The target was a response regulator of the LytR/AlgR family from the Terrabacteria group, or possibly one domain of that protein. Its binding site lay across a set of strands and the adjoining loops, where aromatic and aliphatic side chains alternated with charged ones.

Target sequence: MDVEIERIGEGEKELVLIRCRAVTDEVREIADFVKSRQGRLMGVLEGMQYEVPLPDVHYIESVDGRTFLYTKDQVFETPYRIYELENRLAGKQFLRISKSMLLNLMKVGSIRPAFNGRFVAVLRSGEEVIVSRSYVKGLKAALRGE

Starting minibinder, 73 residues long: SIDFSKLSEEELKRLAAEVKELMEKNREEFERRLGHAAKFRFAFLEKYQKMDAEELEIFFEQFVLRMRRHFGL

A model of the two together, with the target as the first chain:
Amino acid sequence: MDVEIERIGEGEKELVLIRCRAVTDEVREIADFVKSRQGRLMGVLEGMQYEVPLPDVHYIESVDGRTFLYTKDQVFETPYRIYELENRLAGKQFLRISKSMLLNLMKVGSIRPAFNGRFVAVLRSGEEVIVSRSYVKGLKAALRGE
Amino acid sequence: SIDFSKLSEEELKRLAAEVKELMEKNREEFERRLGHAAKFRFAFLEKYQKMDAEELEIFFEQFVLRMRRHFGL
């Protein structure tokens, strides 16, 4: 497997692209290492503690002072408050989209208008989340490749 | 689709009570389709009396989106 490293401009998003004919165990190991370098959050599910990789988190929701990490198939509770996570995840492709939600920008497929200046963010998973009016400009700017 | 901003705060709170009752009557089906998310929605609905109108509007808009996704409405 050859490795190429390309310098990009300050405004371009960094990524790791693995071009492979098959997803072998070696390819999975490389991808897992990259994910581990991007950070993790402690999450609890059914009484068990996990280290949840940030790239696996689609969005974070605050419900009645409790904070939940939503992945593709599971929801974990985390001891952090949403404002703490907003600060900790600043610059890591997460953006506040309402009083109760942080969104992983890498998971967004599209947006569409809703009522009263709110928007719906349509995730690549097909899940839909509400963006409150005061957060819409920030989201649009971030999605345009800022 | 429903524009919840046309309802008063009192009307939104009355609707939250109705949704809470509906979810309780259908708990097994909600838990089966929504899993852990249903548990969090029940906790949220217990606190609706402390929410302002904007919070309730967003809650209902989000709830409708989740219902459509999980129940095919």
């Amino acid at each position: 497997m050859d490795v190429e490293i390309e310098r990009i401009g300050e405004g371009e998003k960094e990524l790791v692209l693995i071009r492979c004919r098959a997803v072998t165990d070696e390819v999975r190991e490389i991808a897992d290492f990259v994910k581990s370098r991007q950070g993790r959050l402690m999450g609890v599910l059914e009484g068990m503690q996990y280290e949840v990789p940030l790239p696996d988190v689609h969005y974070i929701e605050s419900v009645d002072g409790r904070t939940f990490l939503y992945t593709k198939d599971q929801v974990f509770e985390t001891p952090y408050r949403i404002y703490e996570l907003e600060n900790r995840l600043a610059g890591k492709q997460f953006l506040r989209i309402s009083k109760s939600m942080l969104l992983n920008l890498m998971k967004v497929g599209s947006i569409r208008p809703a009522f009263n200046g709110r928007f719906v963010a349509v995730l690549r998973s097909g899940e839909e989340v509400i963006v409150s009016r005061s957060y819409v400009k920030g989201l649009k700017a971030a999605l345009r490749g800022e | 689709s429903i524009d919840f901003s046309k309802l008063s705060e009192e009307e939104l709170k009355r609707l939250a009570a109705e949704v809470k009752e509906l979810m309780e009557k259908n708990r097994e089906e909600f838990e089966r389709r929504l899993g852990h998310a249903a548990k969090f929605r029940f906790a949220f609905l217990e606190k609706y009396q402390k929410m302002d109108a904007e919070e309730l509007e967003i809650f209902f808009e989000q709830f409708v989106l989740r219902m459509r996704r999980h129940f095919g409405l």

All structures and outcomes here were computed rather than measured, and real binding may differ.

In the starting model, the binder's second helix lay against target residues that included Val63, Phe68 and Val75. Its third helix covered target Arg118, Val120 and Ile130, and its N-terminal loop reached target Phe115 and Asn116. Each trial mutated the best design so far, called the reference, which at first was the starting binder.

Trial 1 put methionine in place of Arg41 and glutamine in place of Arg66. The variant's predicted engagement with the target faded. These binder arginines, on the second and third helices respectively, had both formed salt bridges with target Glu61, and Arg66 had also hydrogen-bonded to target Tyr59. Neither replacement held a lasting contact. Leaving the glutamate without a positive partner was a plausible cause, though the two mutations could not be judged separately.

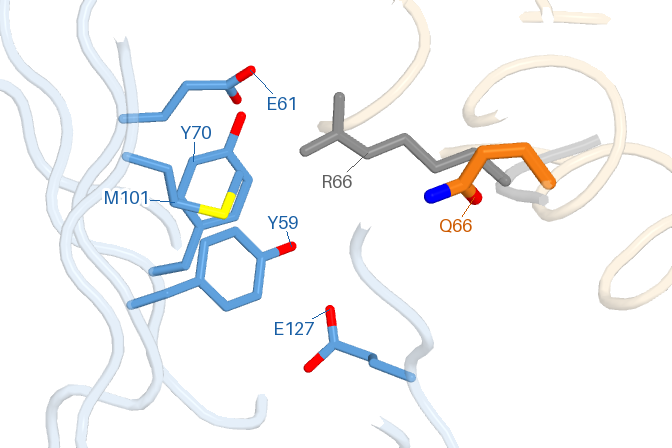
Glutamine (orange) in place of binder Arg66 (gray), with target residues including Tyr59, Glu61 and Glu127 in blue. Each close-up shows one of several predicted models, with close polar atoms joined by dashes; some don't hold up in repeat predictions, and the text doesn't count them.

Trial 2 put lysine in place of Glu57. Against the reference, the variant lost on predicted affinity. The glutamate, on the third helix, had formed a salt bridge with target Arg118, which the lysine only grazed. Binder Glu54 paired with the arginine instead, but apparently could not make up for the original pairing.

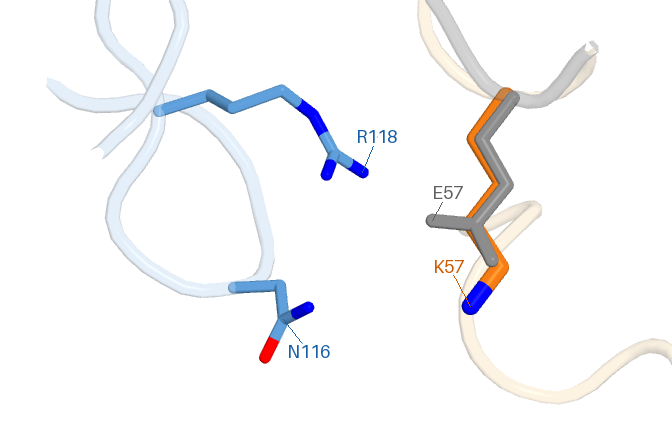
Lysine in place of binder Glu57, shown with target Asn116 and Arg118.

Trial 3 introduced methionine in place of Asp3 and glutamate in place of Lys47. The variant was expected to keep about the affinity of the reference. In the N-terminal loop, methionine still rested on target Phe115 but gave up the hydrogen bond to target Asn116. On the second helix, glutamate stayed against target Asp64, with a backbone hydrogen bond replacing the salt bridge. Neither lost interaction seemed essential. Ties, like losses, were not carried forward.

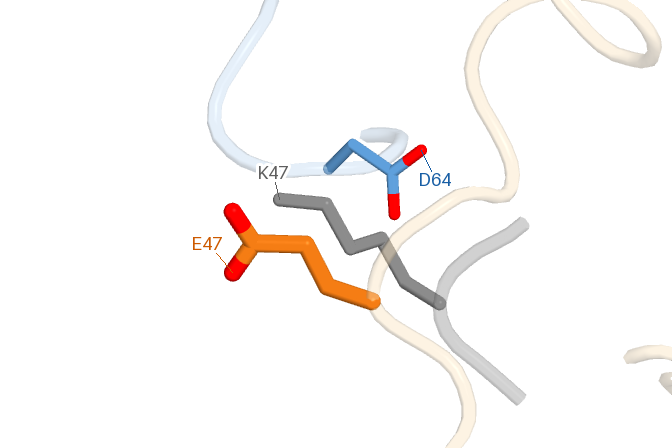
Glutamate in place of binder Lys47, shown with target Asp64.

In trial 4, the binder took on tyrosine in place of His36 and histidine in place of Leu65, and the modelled result was a large loss of binding. His36, on the second helix, had touched target Leu45 and Glu46, while Leu65, on the third, had nestled among target Val120, Glu128 and Ile130. The variant could not be placed reliably on the target, so its contacts were unknown. A polar ring probably suited the leucine's largely hydrophobic site poorly, but the tyrosine may also have contributed.

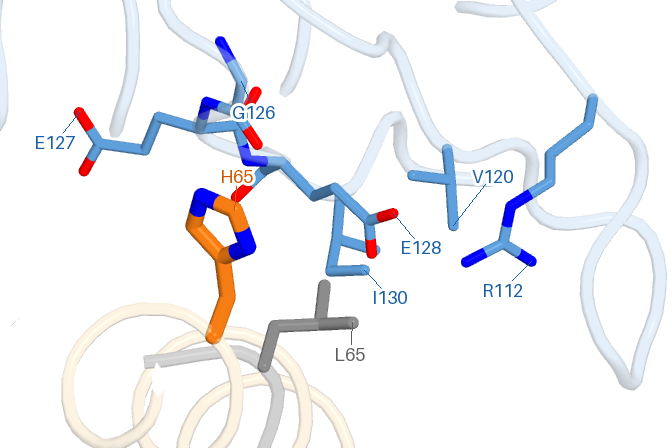
Histidine in place of binder Leu65, with target residues including Val120, Glu128 and Ile130.

Trial 5 put aspartate in place of Ser1 and lysine in place of Phe40. Predicted engagement remained about steady. The aspartate lay on target Phe115 as the serine had. On the second helix, lysine preserved the phenylalanine's packing against target Phe68 and Val75, presumably through its long hydrocarbon stem, although its charge came near the positive target Arg66. Binder Arg41 left target Glu61 for Tyr70, Val75 and the backbone of Thr71, so gains and losses may have cancelled.

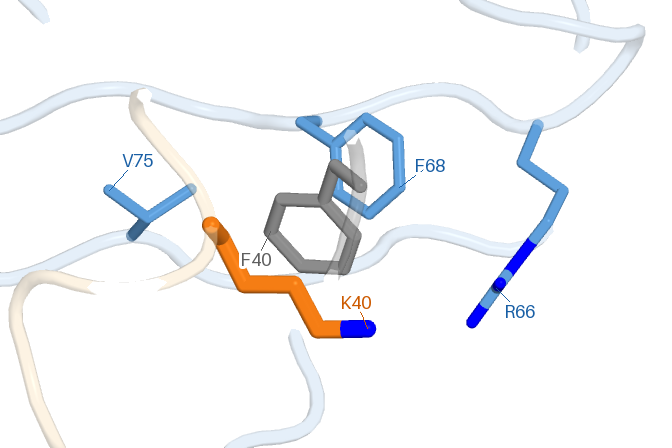
Lysine in place of binder Phe40, with the old binder overlaid on the new pose and target Arg66, Phe68 and Val75 drawn.

Trial 6 combined proline in place of His36 with asparagine in place of Lys47. The variant roughly tied with the reference on computed affinity. Proline lost the histidine's contacts with target Leu45 and Glu46 and just brushed target Val75. Asparagine remained against target Asp64, trading the salt bridge for a hydrogen bond. The charge at binder position 47 again looked dispensable, as did the histidine's packing.

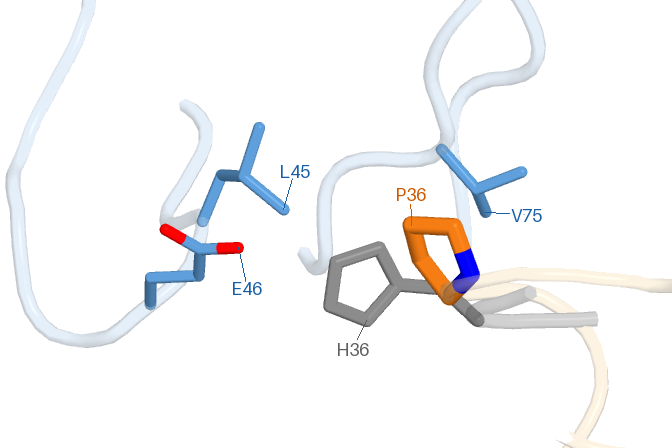
Proline in place of binder His36, shown with target Leu45, Glu46 and Val75.

Trial 7 put lysine in place of Arg66 and threonine in place of Arg69, both on the binder's third helix. The variant was predicted to lose a great deal of affinity. Lysine kept the hydrogen bond to target Tyr59 and formed its salt bridge with target Glu127 instead of Glu61. Arg69 had lain along target Gly126 and Glu127 and hydrogen-bonded to the backbone of Ser125 and Gly126, and threonine replaced none of this. Binder His36 also slipped off target Glu46. The likeliest explanation was that threonine was too short to reach that backbone, though it was not tested alone.

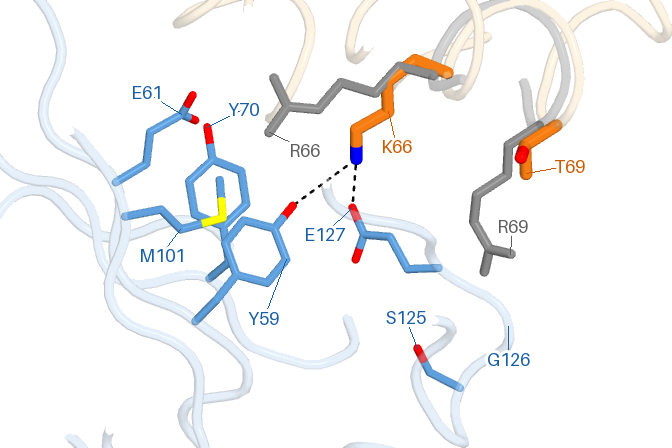
Lysine in place of binder Arg66 and threonine in place of binder Arg69, with target residues including Tyr59, Glu61, Ser125, Gly126 and Glu127.

In trial 8, giving the binder lysine in place of Arg41 and aspartate in place of Glu54 brought essentially no change in predicted binding. Lysine did not maintain the arginine's salt bridge to target Glu61. On the third helix, aspartate formed one with target Arg118, whereas Glu54 had lacked a regular partner. Either the new pair offset the lost one or neither mattered much.

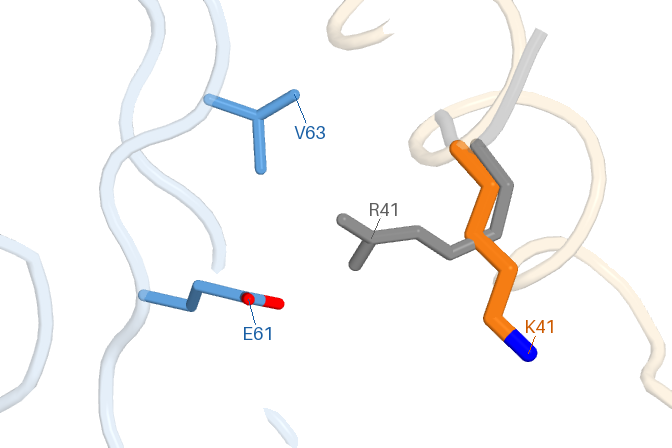
Lysine in place of binder Arg41, shown with target Glu61 and Val63.

Trial 9 put aspartate in place of Glu57. Modelled engagement with the target weakened. The salt bridge to target Arg118 survived, but binder Glu61 no longer packed against that arginine, and binder Arg68 came close to the like-charged target Arg112. The shorter acid may have kept its partner only by disturbing the surrounding fit. Together with trial 2, this suggested that both charge and reach counted at position 57.

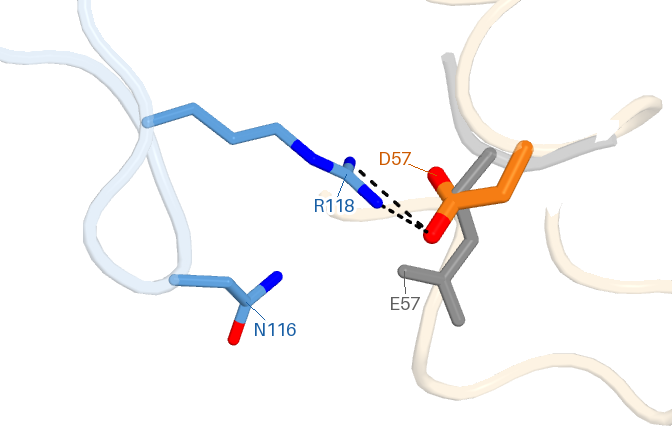
Aspartate in place of binder Glu57, shown with target Asn116 and Arg118.

Trial 10 paired asparagine in place of Lys47 with glutamine in place of Arg66. Against the reference, predicted affinity came out about even. Asparagine still touched target Asp64, and binder Lys50 took over the salt bridge. Glutamine lost the bonds to target Tyr59 and Glu61, merely skimming Tyr59 and Glu127. Elsewhere, binder His36 shifted to target Gln74, binder Phe40 reached target Tyr70, and binder Arg69 lost its bond to target Ser125. Since binder Arg66 could be spared here, suspicion for trials 1 and 7 fell more on the accompanying mutations, or on the combinations.

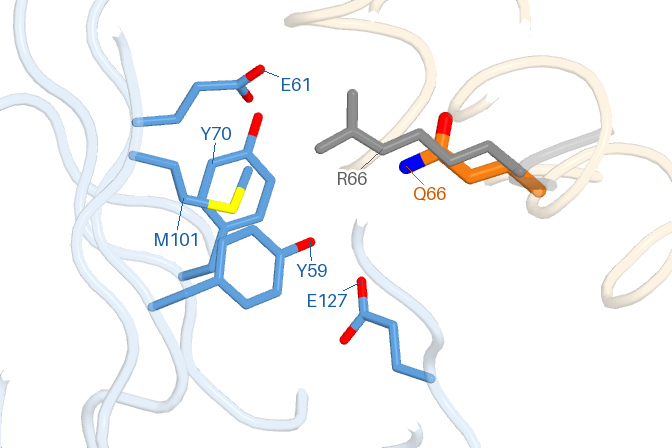
Glutamine in place of binder Arg66, with target residues including Tyr59, Glu61 and Glu127.

Trial 11 put threonine in place of Ser5 and lysine in place of Leu65. The variant was expected to suffer a large drop in affinity. Ser5, in the N-terminal loop, had hydrogen-bonded to target Asn116, but no dependable bound arrangement emerged to show what either new residue did. Burying a charge beside target Val120 and Ile130 would be costly. Both variants with a polar residue at position 65 had now behaved alike, which implicated the loss of leucine, although each carried a second mutation.

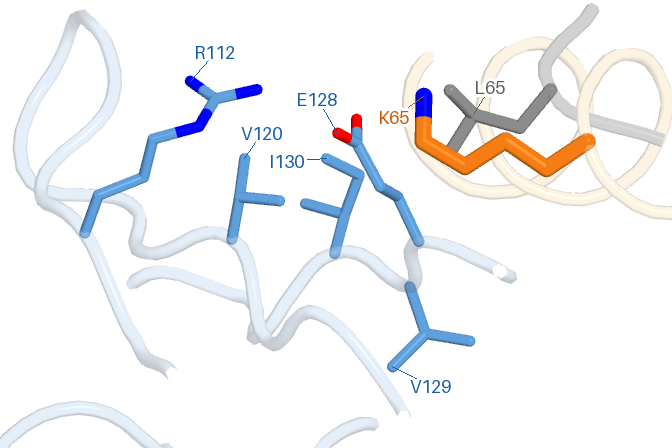
Lysine in place of binder Leu65, with target residues including Arg112, Val120 and Ile130.

In trial 12, the binder took on proline in place of His36 and threonine in place of Phe40, and the result was a predicted improvement in binding. Proline now sat against target Asp73, Gln74 and Val75. Threonine kept contact with target Phe68 and exchanged Val75 for Tyr70, to which it also hydrogen-bonded. Binder Lys39 gained packing and a backbone hydrogen bond with target Val75, and binder Gln62 met target Val129, while binder Arg66 lost its salt bridge to target Glu61. The same proline had brought no gain in trial 6, so the smaller residue at 40 may have let this stretch of helix settle against the target. Both mutations were carried into the new reference.

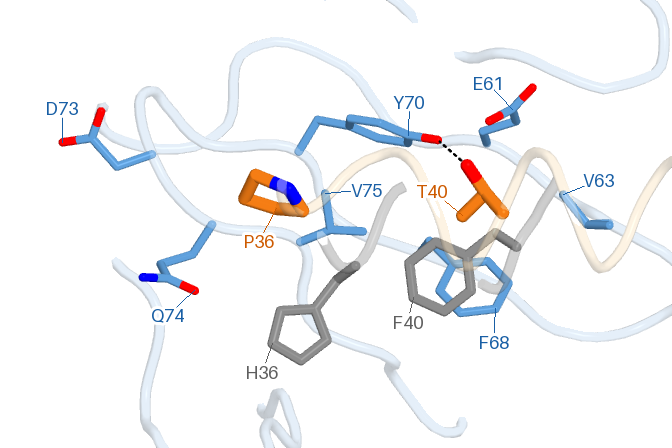
Threonine in place of binder Phe40 and proline in place of binder His36, with target residues including Phe68, Tyr70, Asp73, Gln74 and Val75.

Trial 13 put valine in place of Ala37. Predicted engagement intensified. The alanine, on the second helix, had scarcely reached target Tyr70 and Val75, whereas valine packed against the tyrosine. Its extra methyl groups probably filled space beside the aromatic ring. The gain belonged to this single mutation, which joined the reference.

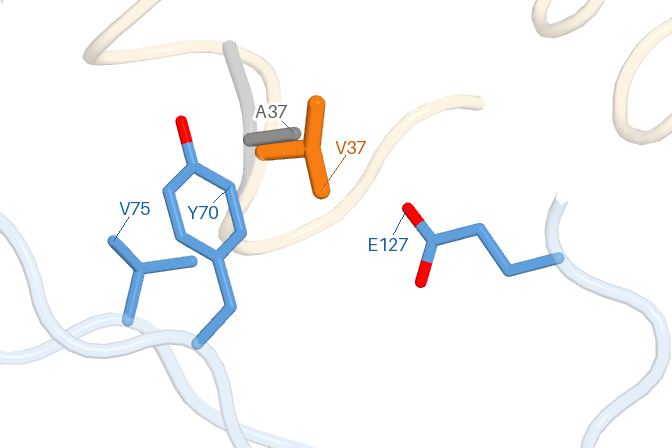
Valine in place of binder Ala37, shown with target Tyr70, Val75 and Glu127.

Trial 14 introduced leucine in place of Ala43 and methionine in place of Glu61. Against the reference, the variant won on computed affinity. On the second helix, alanine had made only glancing contact with target Val63 and Arg66, while leucine pressed against both and against target Phe68. On the third helix, methionine gave up the glutamate's salt bridge to target Arg118 but still lay against that residue and Ile130. Binder Glu57 added packing against the arginine, and binder Gln62 lost its packing against the isoleucine. Greater burial of nonpolar surface at either position could have explained the gain, and both mutations were kept.

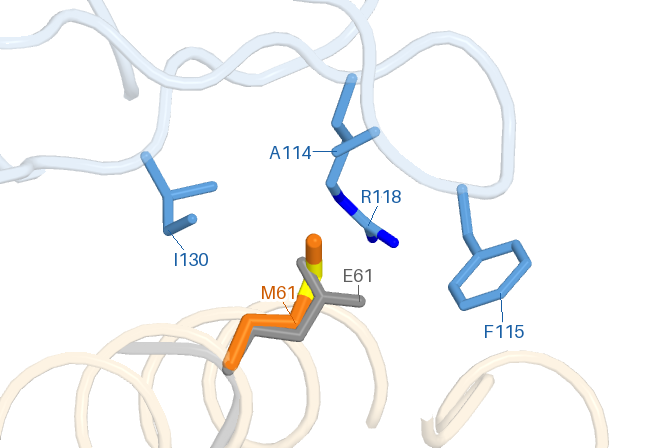
Methionine in place of binder Glu61, shown with target Ala114, Phe115, Arg118 and Ile130.

Trial 15 put tyrosine in place of Arg41 and isoleucine in place of Met61. The variant was predicted to lose affinity. Tyrosine found no stable partner, and the salt bridge to target Glu61 disappeared. Isoleucine retained the contacts with target Arg118 and Ile130, but binder Glu57 and Ile58 no longer packed against the arginine, and binder Ser5 came away from target Asn116. The missing charge, a poorer fit of the branched isoleucine, or both might have been responsible.

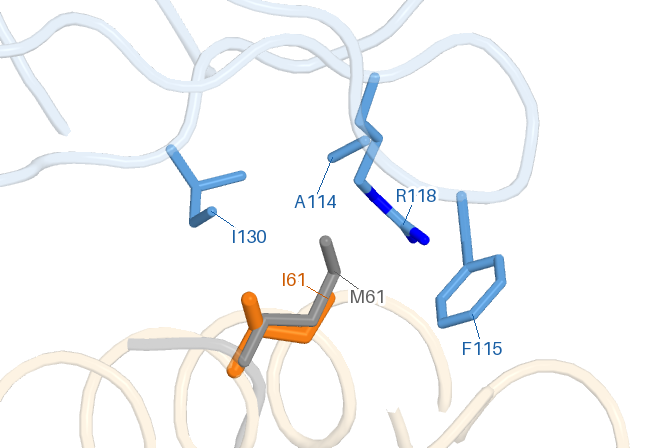
Isoleucine in place of binder Met61, shown with target Ala114, Phe115, Arg118 and Ile130.

In trial 16, the binder received tyrosine in place of Asp3 and tyrosine in place of Asp52, and the computed result was a severe loss of binding. Tyr3 rested on target Phe115 as the aspartate had. Tyr52, in the loop between the second and third helices, lost the salt bridge to target Lys99 and made no lasting contact. Packing of binder Glu55 against that lysine, and of binder Glu57 against target Arg118, also vanished. Position 3 had tolerated methionine earlier, making the loss of Asp52 the more probable cause, though an unproven one.

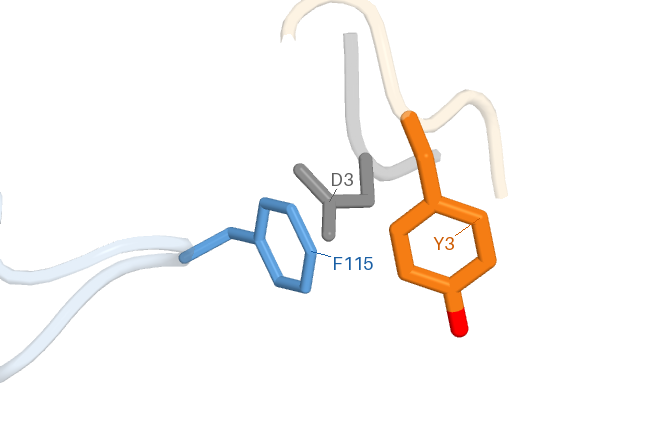
Tyrosine in place of binder Asp3, shown with target Phe115.

The best design overall was the one from trial 14, carrying Pro36, Val37, Thr40, Leu43 and Met61. Its predicted binding was far better than that of the starting design, and its interface was modelled with confidence.

Final sequence: SIDFSKLSEEELKRLAAEVKELMEKNREEFERRLGPVAKTRFLFLEKYQKMDAEELEIFFMQFVLRMRRHFGL

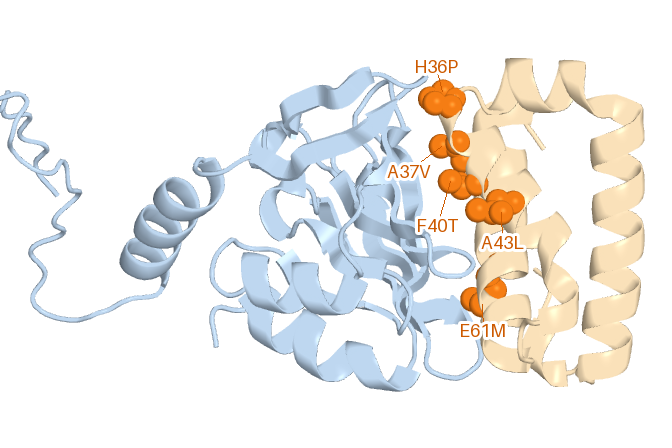
The whole final complex, with the target in pale blue, the binder in pale orange and the side chains that differ from the start as orange spheres.

On the binder's second helix, the predictions favored a close fit to the patch formed by target Val63, Phe68, Tyr70 and Val75. That meant proline at 36 together with a small, hydrogen-bonding threonine at 40, and valine at 37. Leucine at 43 was favored jointly with methionine at 61 on the third helix. That helix also appeared to need a hydrophobic leucine at 65 against target Val120 and Ile130, a long arginine at 69 to reach the target backbone near Ser125, and glutamate at 57 facing target Arg118. Aspartate at 52, opposite target Lys99, seemed worth keeping, as, less certainly, did arginine at 41, opposite target Glu61.

Binder positions 1 and 47 were more forgiving, and 3 and 66 each tolerated a change in one pairing. The predictions argued against shortening the acid at 57 or reversing its charge and, on the evidence of paired mutations, against a polar or charged residue at 65, a short one at 69, or a bulky aromatic at 52.